Antibody mutations against a DUF393 domain-containing protein

The target was a DUF393 domain-containing protein from the FCB group: MAPDKTPTNPRRDQYWLFWDGACGFCRRSVDWITARDAGSRLLPTPYQQVPNPPMDPALAAACQRAVHLMHPDGRIERAGRACLTALELIGYAPVLVRIMRVPPLIWLLEIGYWLTARNRSFFSRFLFR

The starting antibody Fv, with heavy (HC) and light (LC) chains each numbered sequentially, was: VH: EVQLVESGGGLVQPGGSLRLSCAASEFTSSIYLMSWVRQAPGKGLEWVSVIVNGQLILYADSVKGRFTISRDSSKNTLYLQMNSLRAEDTAVYYCARGEYGSGLEYWGQGTLVTVSS VL: DIQMTQPPSPLFASVGDRVTITCRASQSIGIKLAWYQQKPGKAPKLLIYKASTLQSGVPSRFSGSGSETEFTLTISSLQPDDFATYYCQQNLYHSGTFGQGTKVEIK

Predicted structure:
């Protein structure tokens, strides 16, 4: 199929990464992944700065608890799955990412994510800010 | 071939306000980053503000709370509202445009802002 | 804030010299670094982005290298048109802070 020649944004594969801008641990994590995003596949944005649409109050409340990744078609992934997709997009450890998507490993990842997110104020005192 | 033209510079007293405009010569439906970068006389470049995809806005710490970037997508025009101006804000202000993952590819000619009593 | 440091200016060189300009970031920025050339009275011109990718229309004598915190712009054989000030810029989030600049002057 011939490519569309209209002067539109050529980055159809750009993914919006929503994160908690008030969270220092989250900011360091996003800095790390953004520095490794050579293809500029991610658009990291504090959820507080995202307009509605797409950021309705329900999604904003969800972003306070976990990172979210929105696909170009509007599909949204959260928490551990969002992290795996972000790592896949930047090409980091692609075989491991693929394996981690499969039960029971994906379940363990999400539990680990939940524990880290629930305790992030505790971890930020010891690890960062 | 994108052309950027800044306007709105001039002489203003400390504490005053000024609004800079940046008009693009070409229309596009795609989203780019648009940035303000300033250069004090005889000094280096200083990033001021950016708007990404018309939505994400970031500011340098030195101007937060005083400067506001905005865009009129229908006119393909970028604005920088500068309030509570200080002597250290004296500079040539450049409007620049870039694509995701690239640097700032297109630059305007600059507009001089002088903050002096 | 990410600080970008360029070593002392001016750098004196002759036409034909190999010129190396360095840039250091205060934290890892991966390859999110751009190089600009600026001549007096003119707007900056983009030379290199993503640390090593040459912008369209830039002569091949310019090259960039480095990652994380240490970056280098190299001019393999300096031409008369290359006497200018060179700035690095981190763009971890697509725009950001500049180094103070390195002026290349005729020896």
């Amino acid at each position: 199929m011939a490519p569309d020649k209209t002067p539109t944004n050529p980055r159809r594969d750009q993914y919006w990464l929503f994160w908690d801008g008030a969270c220092g641990f989250c900011r360091r994590s996003v800095d790390w992944i953004t520095a490794r995003d050579a293809g500029s596949r991610l658009l990291p944005t504090p959820y507080q700065q995202v307009p509605n649409p797409p950021m309705d109050p329900a999604l904003a409340a969800a972003c306070q608890r976990a990172v979210h990744l929105m696909h170009p078609d509007g599909r949204i992934e959260r928490a551990g799955r969002a992290c795996l997709t972000a790592l896949e997009l930047i090409g980091y450890a692609p075989v491991l990412v693929r394996i981690m998507r499969v039960p029971p490993l994906i379940w363990l990842l999400e539990i680990g994510y939940w524990l880290t997110a629930r305790n992030r104020s505790f971890f930020s005192r010891f690890l960062f800010r | 071939e994108v052309q950027l033209v800044e306007s709105g510079g001039g002489l203003v007293q400390p504490g005053g306000s000024l609004r800079l405009s940046c008009a693009a010569s070409e229309f596009t439906s795609s989203i780019y980053l648009m940035s303000w970068v300033r250069q004090a006389p005889g000094k280096g470049l200083e990033w001021v503000s950016v708007i990404v995809n018309g939505q994400l806005i970031l500011y340098a710490d030195s101007v937060k709370g005083r400067f506001t970037i905005s865009r009129d997508s229908s006119k393909n025009t970028l604005y920088l509202q500068m309030n509570s101006l200080r002597a250290e804000d004296t500079a040539v202000y450049y409007c620049a445009r870039g694509e995701y993952g690239s640097g700032l590819e297109y630059w305007g000619q600059g507009t001089l802002v002088t903050v002096s009593s | 804030d990410i600080q970008m440091t360029q070593p002392p200016s001016p750098l004196f060189a002759s036409v034909g010299d190999r010129v190396t300009i360095t840039c250091r970031a205060s934290q890892s920025i991966g390859i999110k670094l751009a190089w600009y050339q600026q001549k007096p009275g003119k707007a900056p011109k983009l030379l290199i982005y993503k640390a090593s990718t040459l912008q369209s229309g830039v002569p091949s004598r310019f090259s960039g290298s480095g990652s994380e915190t240490e970056f280098t712009l190299t001019i393999s054989s300096l031409q008369p048109d290359d006497f200018a000030t060179y700035y690095c810029q981190q763009n971890l989030y697509h725009s950001g802070t500049f180094g103070q600049g390195t002026k290349v002057e005729i020896k």

Every structure and binding outcome here came from prediction, and nothing was measured.

Variant 1. HC Tyr32Leu (CDR-H1) and HC Asn53Ile (CDR-H2) changed a tyrosine without steady target contact and an asparagine that grazed the target's Gln14 and Leu43. Predicted binding was improved, and this variant became the template. Neither new side chain made steady contact, but the pose shifted: HC Gln55 gained packing on Leu43, and backbone hydrogen bonds formed with target Thr45 and Gln49, while HC Leu56 left Thr45. The benefit was probably indirect.

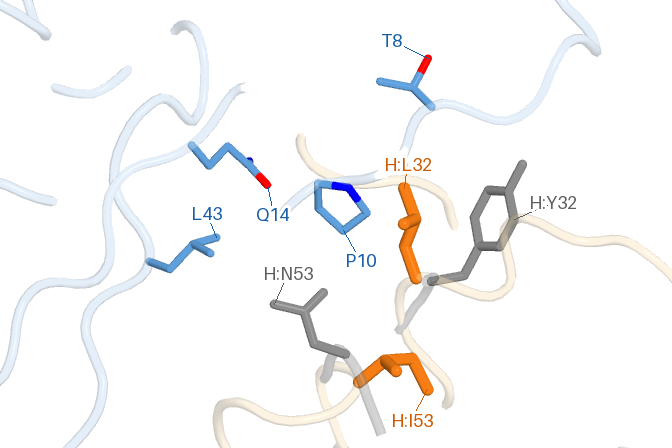
HC Tyr32Leu and HC Asn53Ile are shown with target Gln14 and Leu43, with old side chains gray, new ones orange and target residues blue. The close-ups each come from a single predicted structure, whose polar contacts are dashed; a bond that most other predictions lack is treated as absent in the text.

Variant 2. HC Leu56His (CDR-H2) replaced a leucine resting on Pro46 of a target strand, while HC Tyr106Ser (CDR-H3) replaced a residue with no lasting contact. The pair was predicted to weaken binding greatly, and the template was kept. No reliable pose emerged. Polar histidine may have suited the proline poorly, or the tyrosine may have supported its own loop.

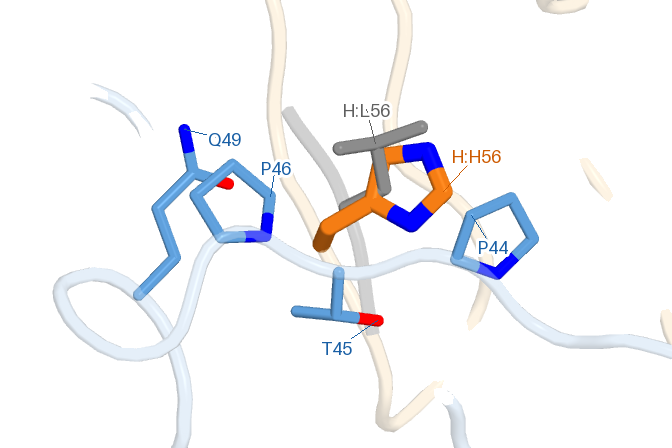
HC Leu56His is overlaid on the template's pose beside target Thr45, Pro46 and Gln49.

Variant 3. HC Gly101Gln (CDR-H3) added a side chain where glycine brushed target Ser40. LC Tyr93Arg (CDR-L3) replaced a ring that lay against target Val30, Asp31, Thr34 and Pro44 and hydrogen-bonded to Asp31. Together they were predicted to strengthen binding, and both entered the template. The glutamine hydrogen-bonded to Ser40, and the arginine formed a salt bridge with Asp31 while packing on Arg27 despite their like charges. Either polar pairing could have helped. The pose also shifted, exchanging the contacts gained in variant 1 for packing by HC Ile31 and HC Leu56.

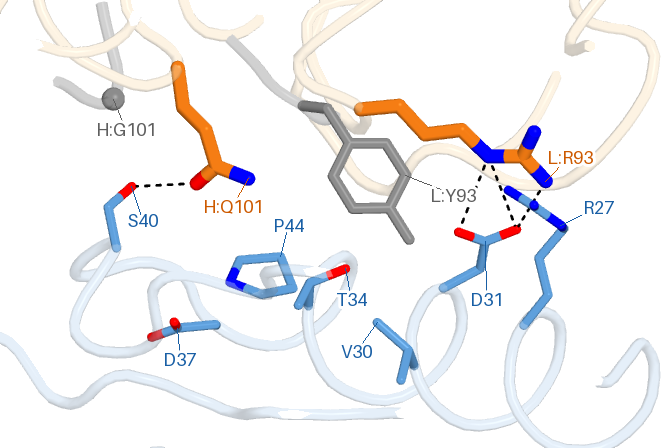
LC Tyr93Arg and HC Gly101Gln are shown with target Arg27, Asp31 and Ser40.

Variant 4. In CDR-H3, HC Glu99Asp shortened a residue without steady contact, and HC Tyr100His replaced a ring that packed on target Ser40 and Leu43 and hydrogen-bonded to the Leu42 backbone. Predicted binding was reduced, so neither was retained. The aspartate made a salt bridge with target Arg11, and the histidine bonded to Gln14. These gains apparently did not offset the lost Leu43 packing and hydrogen bonds, including that from HC Gln101 to Ser40.

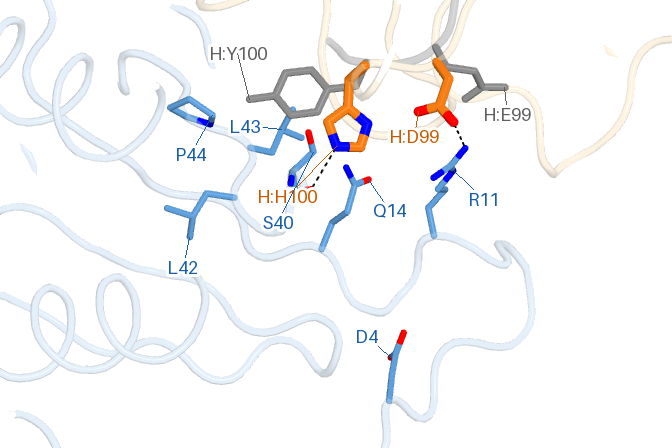
HC Glu99Asp and HC Tyr100His are shown with target Arg11, Gln14, Ser40 and Leu43.

Variant 5. HC Ser102Tyr enlarged a CDR-H3 residue that had no steady hold on the target. This mutation improved predicted binding and was carried forward. The ring packed on target Arg11 and Ser40, and HC Glu99 gained a salt bridge to Arg11, although HC Tyr100 and LC His94 lost hydrogen bonds to the target backbone. An aromatic face can lie along an arginine, so the tyrosine plausibly held Arg11 within the glutamate's reach.

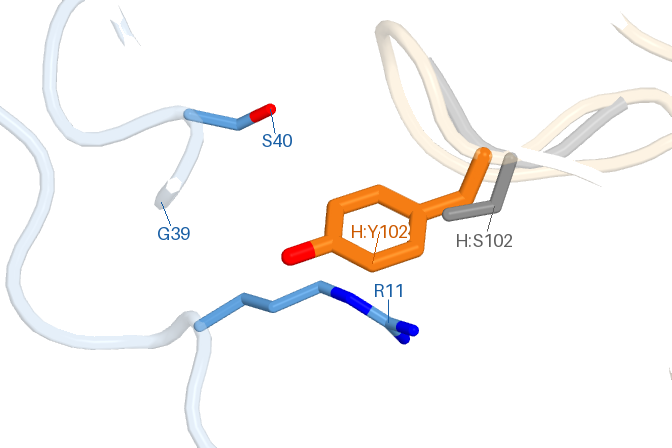
HC Ser102Tyr is shown with target Arg11, Gly39 and Ser40.

Variant 6. HC Ile31Val (CDR-H1) trimmed a side chain packed on target Gln14, and HC Leu58Tyr (CDR-H2) enlarged one that skimmed target Gln49. The combination was predicted to weaken binding and was dropped. In a shifted pose, the valine touched Arg11 and the tyrosine hydrogen-bonded to Gln49. However, HC Glu99 and HC Tyr102 stopped packing on Arg11, and HC Ile53 displaced HC Gln55 at target Trp16, a trade that seemed unfavorable.

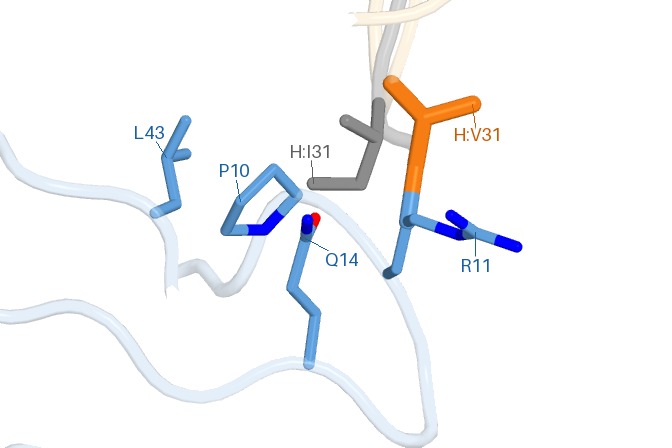
HC Ile31Val is shown with target Arg11 and Gln14.

Variant 7. HC Tyr100Arg removed the ring now lying on target Leu43 and Pro44, and LC Leu92Ile (CDR-L3) reshaped a residue set against Asp31, Thr34 and Ala35 of a target helix. Predicted binding was sharply reduced, leaving the template as it was. The complex could not be modelled with confidence. A charge on the nonpolar patch was a likely problem, though isoleucine's branching may also have fitted the helix badly.

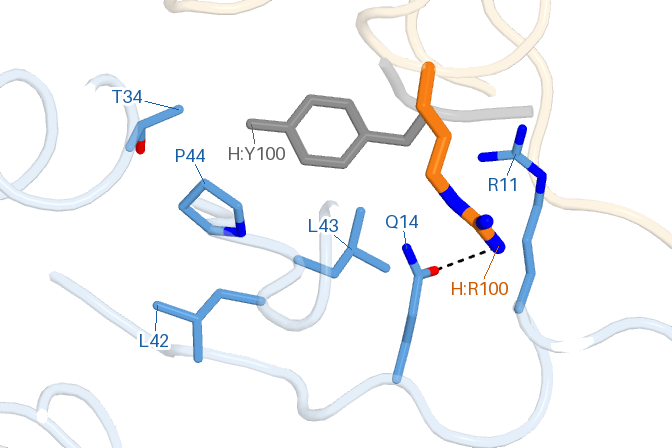
HC Tyr100Arg is shown with target Arg11, Leu43 and Pro44.

Variant 8. LC Lys32Ser (CDR-L1) shortened a lysine that packed on target Ala35 and hydrogen-bonded to Ser40 and the Asp37 backbone. LC Arg93Gly removed the salt-bridge partner of target Asp31. A large weakening of binding was predicted, and both were discarded. The model gave no dependable pose, perhaps because neither small residue could span the distance to those polar partners.

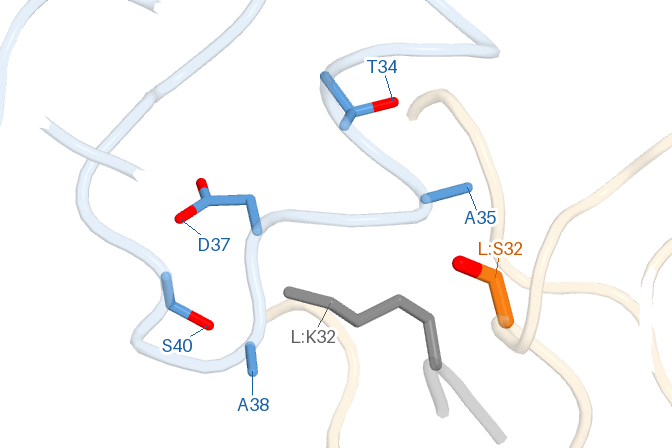
LC Lys32Ser is shown with target Ala35, Asp37 and Ser40.

Variant 9. HC Tyr100Ala cut the side chain covering target Leu43 and Pro44 down to a methyl group. Predicted binding was reduced, and the tyrosine stayed. Alanine scarcely reached Leu43. As the pose shifted, HC Gln101 bonded to the target's Leu42 backbone, but LC Lys32 lost its bond to Ser40 and LC His94 came off Pro44. This single mutation suggested that the ring both covered the strand and helped seat the light chain.

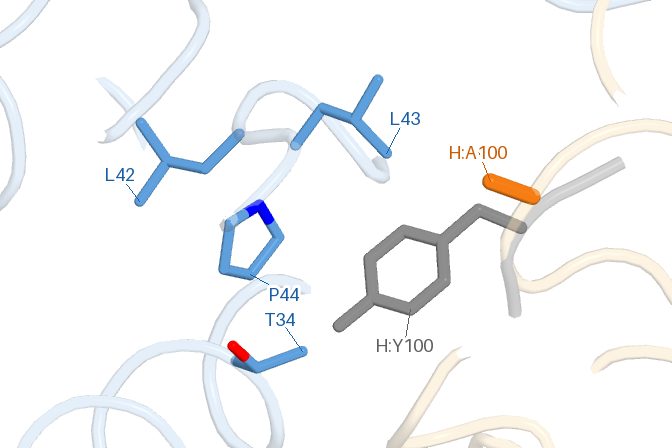
HC Tyr100Ala is shown with target Leu42, Leu43 and Pro44.

Variant 10. HC Gln55Glu charged a residue lying on target Trp16 and Leu43, while HC Tyr102Trp enlarged the ring on Arg11 and Ser40. These mutations were predicted to weaken binding markedly, and neither was kept. The pose shifted, with the glutamate moving to target Pro51 and the tryptophan retaining only Arg11. A carboxylate is costly to bury against hydrophobic residues, but the bulkier ring could have shared the blame.

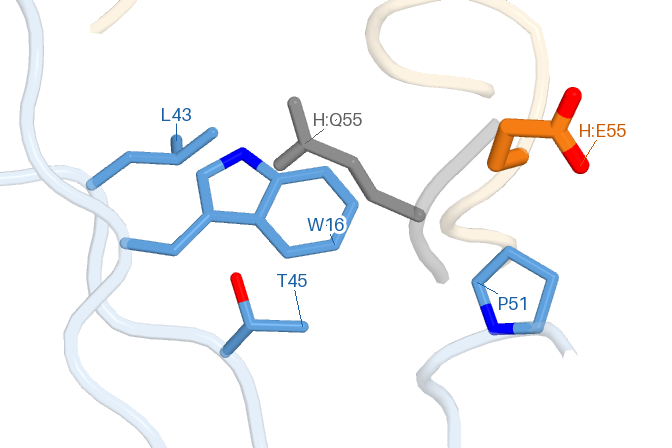
HC Gln55Glu is shown with target Trp16, Leu43 and Pro51.

Variant 11. HC Ile31Leu altered the branching of the residue on target Gln14, and LC Lys32Arg replaced the lysine contacting Ala35, Asp37 and Ser40. Predicted binding was strongly reduced, so the template stood. No trustworthy pose was found. Arginine kept the charge, but its broad tip may not have fitted where lysine's compact amine did. The leucine's contribution could not be separated.

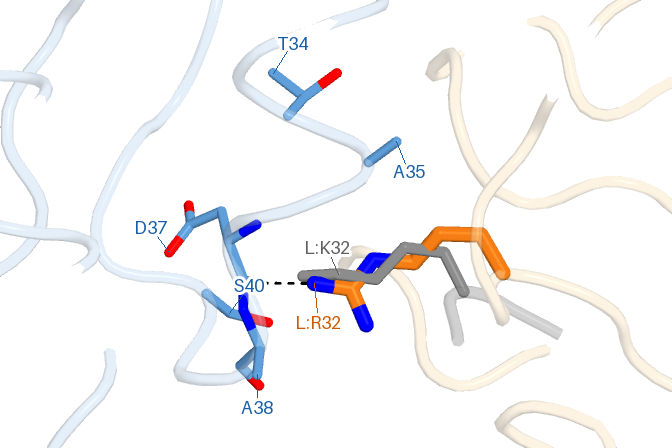
LC Lys32Arg is shown with target Ala35, Asp37 and Ser40.

Variant 12. HC Tyr102Gln took the ring off target Arg11 and Ser40, and LC Leu92Asp replaced the leucine against Asp31, Thr34 and Ala35. The pair was predicted to weaken binding severely and was set aside. Its placement on the target was uncertain. Lost packing at either position, or repulsion between the new aspartate and target Asp31, could have been responsible.

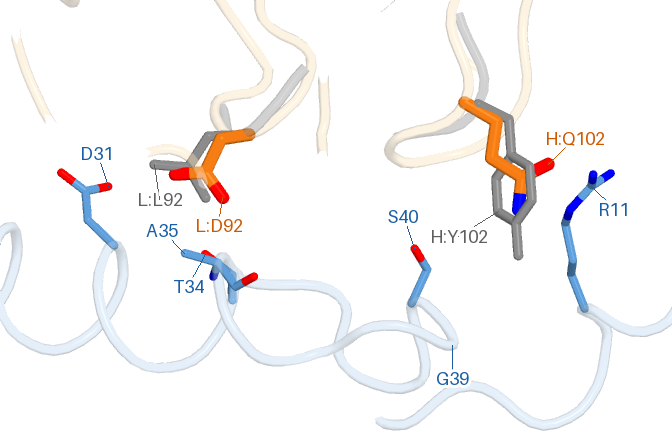
LC Leu92Asp and HC Tyr102Gln are overlaid on the template's pose near target Arg11, Asp31, Thr34 and Ser40.

Variant 13. LC Lys32Phe put a ring in place of the lysine that touched target Ala35 and bonded to Asp37 and Ser40. On its own, it greatly reduced predicted binding, and the lysine was retained. The antibody adopted a different pose, with the phenylalanine on target Trp19, Gly21 and Pro46. Phenylalanine's side chain cannot donate hydrogen bonds, and taken with the serine and arginine variants, this suggested a need for lysine's particular reach and amine.

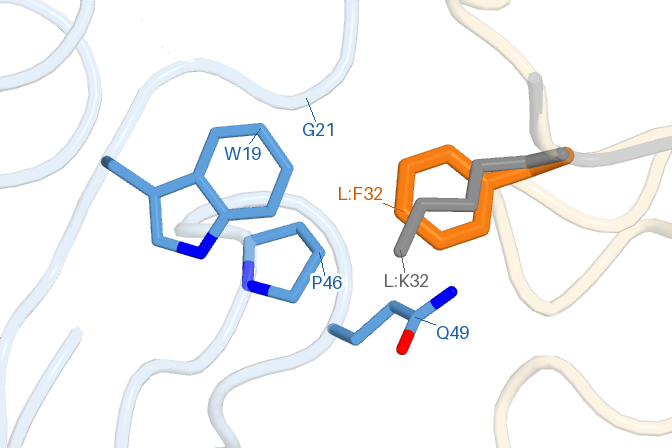
LC Lys32Phe is shown with target Trp19, Gly21 and Pro46, with the template laid onto the variant's pose.

Variant 14. HC Tyr102Lys replaced the ring on target Arg11 and Ser40, and LC Lys50Arg (CDR-L2) replaced a lysine hydrogen-bonded to Ser40 and the Ala38 backbone. Predicted binding was reduced, and the template was unaltered. The new lysine found no steady partner, while the arginine only grazed Ala38 and Ser40. Both losses probably mattered, and keeping the charge at LC position 50 did not preserve its bonds.

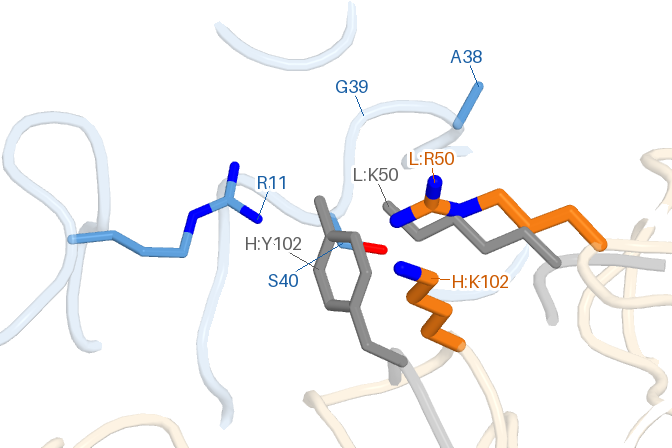
HC Tyr102Lys and LC Lys50Arg are shown with target Arg11, Ala38 and Ser40.

Variant 15. LC Ile29Leu (CDR-L1) swapped a residue in marginal contact with target Ala35 for its isomer. Predicted binding was essentially unchanged, and the mutation was not adopted. Leucine made the same faint contact, so this peripheral position seemed to tolerate either shape. LC Lys32 lost its bond to Ser40 without evident cost.

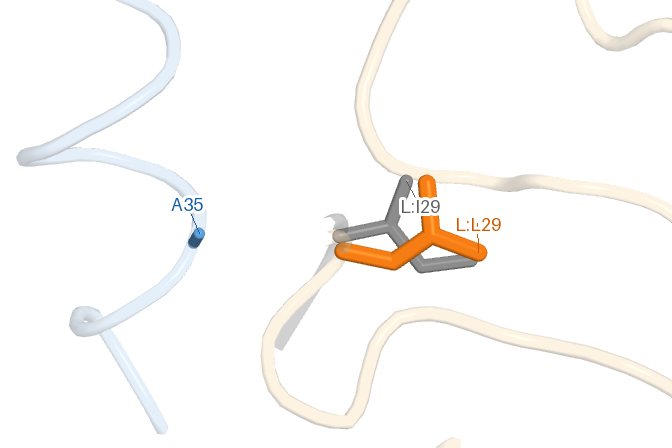
LC Ile29Leu is shown with target Ala35.

Variant 16. HC Ile57Leu (CDR-H2) changed a residue that brushed target Gln49, and HC Tyr102Glu put an acid in place of the ring on Arg11 and Ser40. This variant was predicted to weaken binding substantially and was not kept. The leucine still only brushed Gln49, and the glutamate made no steady contact, even with positively charged Arg11. In the shifted pose, HC Glu99 stopped packing on Arg11 and HC Gln55 left Trp16. Losing the ring was the likelier cause.

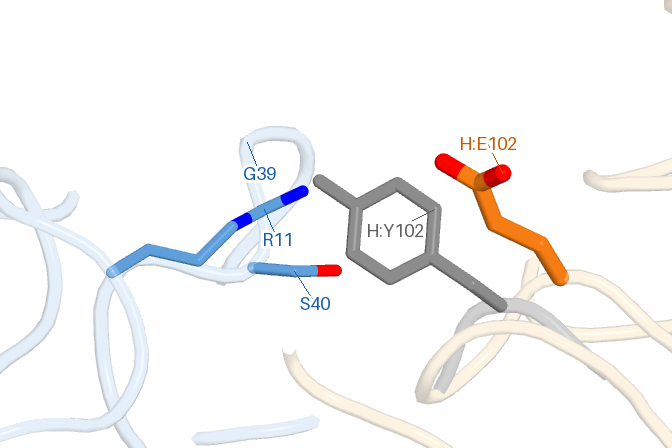
HC Tyr102Glu is shown with target Arg11, Gly39 and Ser40.

The best design was variant 5, carrying HC Tyr32Leu, Asn53Ile, Gly101Gln and Ser102Tyr with LC Tyr93Arg. Its predicted binding was greatly improved over the start, with moderate confidence in the modelled interface.

Its sequence was: VH: EVQLVESGGGLVQPGGSLRLSCAASEFTSSILLMSWVRQAPGKGLEWVSVIVIGQLILYADSVKGRFTISRDSSKNTLYLQMNSLRAEDTAVYYCARGEYQYGLEYWGQGTLVTVSS VL: DIQMTQPPSPLFASVGDRVTITCRASQSIGIKLAWYQQKPGKAPKLLIYKASTLQSGVPSRFSGSGSETEFTLTISSLQPDDFATYYCQQNLRHSGTFGQGTKVEIK

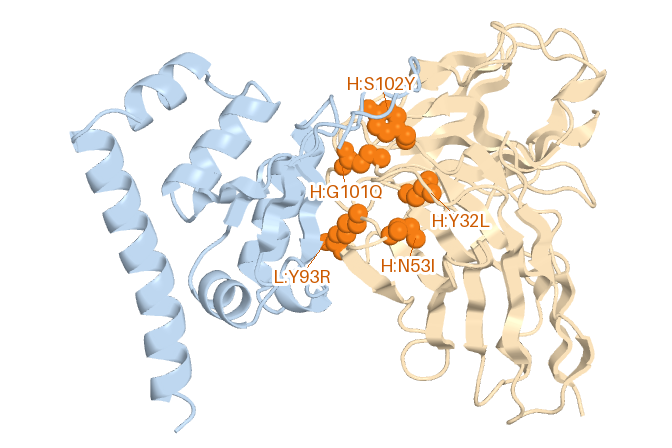
The whole final complex is shown with the target pale blue, the antibody pale orange and the side chains that differ from the start as orange spheres.

The predictions favored tyrosine at HC position 100 over the target's Leu43 and Pro44, and at HC position 102 against Arg11, with HC Glu99 supplying a salt bridge. These had the clearest support, from single mutations. On the target's Asp37 to Ser40 loop, the models favored hydrogen-bond donors: lysine at LC position 32 and, less certainly, LC Lys50 and HC Gln101. Paired mutations pointed to LC Leu92 on the helix, LC Arg93 opposite Asp31, and uncharged HC Gln55 and HC Leu56 along the strands. The changes to avoid, by these predictions, were shrinking or charging the two tyrosines, replacing the two lysines even with arginine, and placing acids against Asp31 or the Trp16 and Leu43 patch.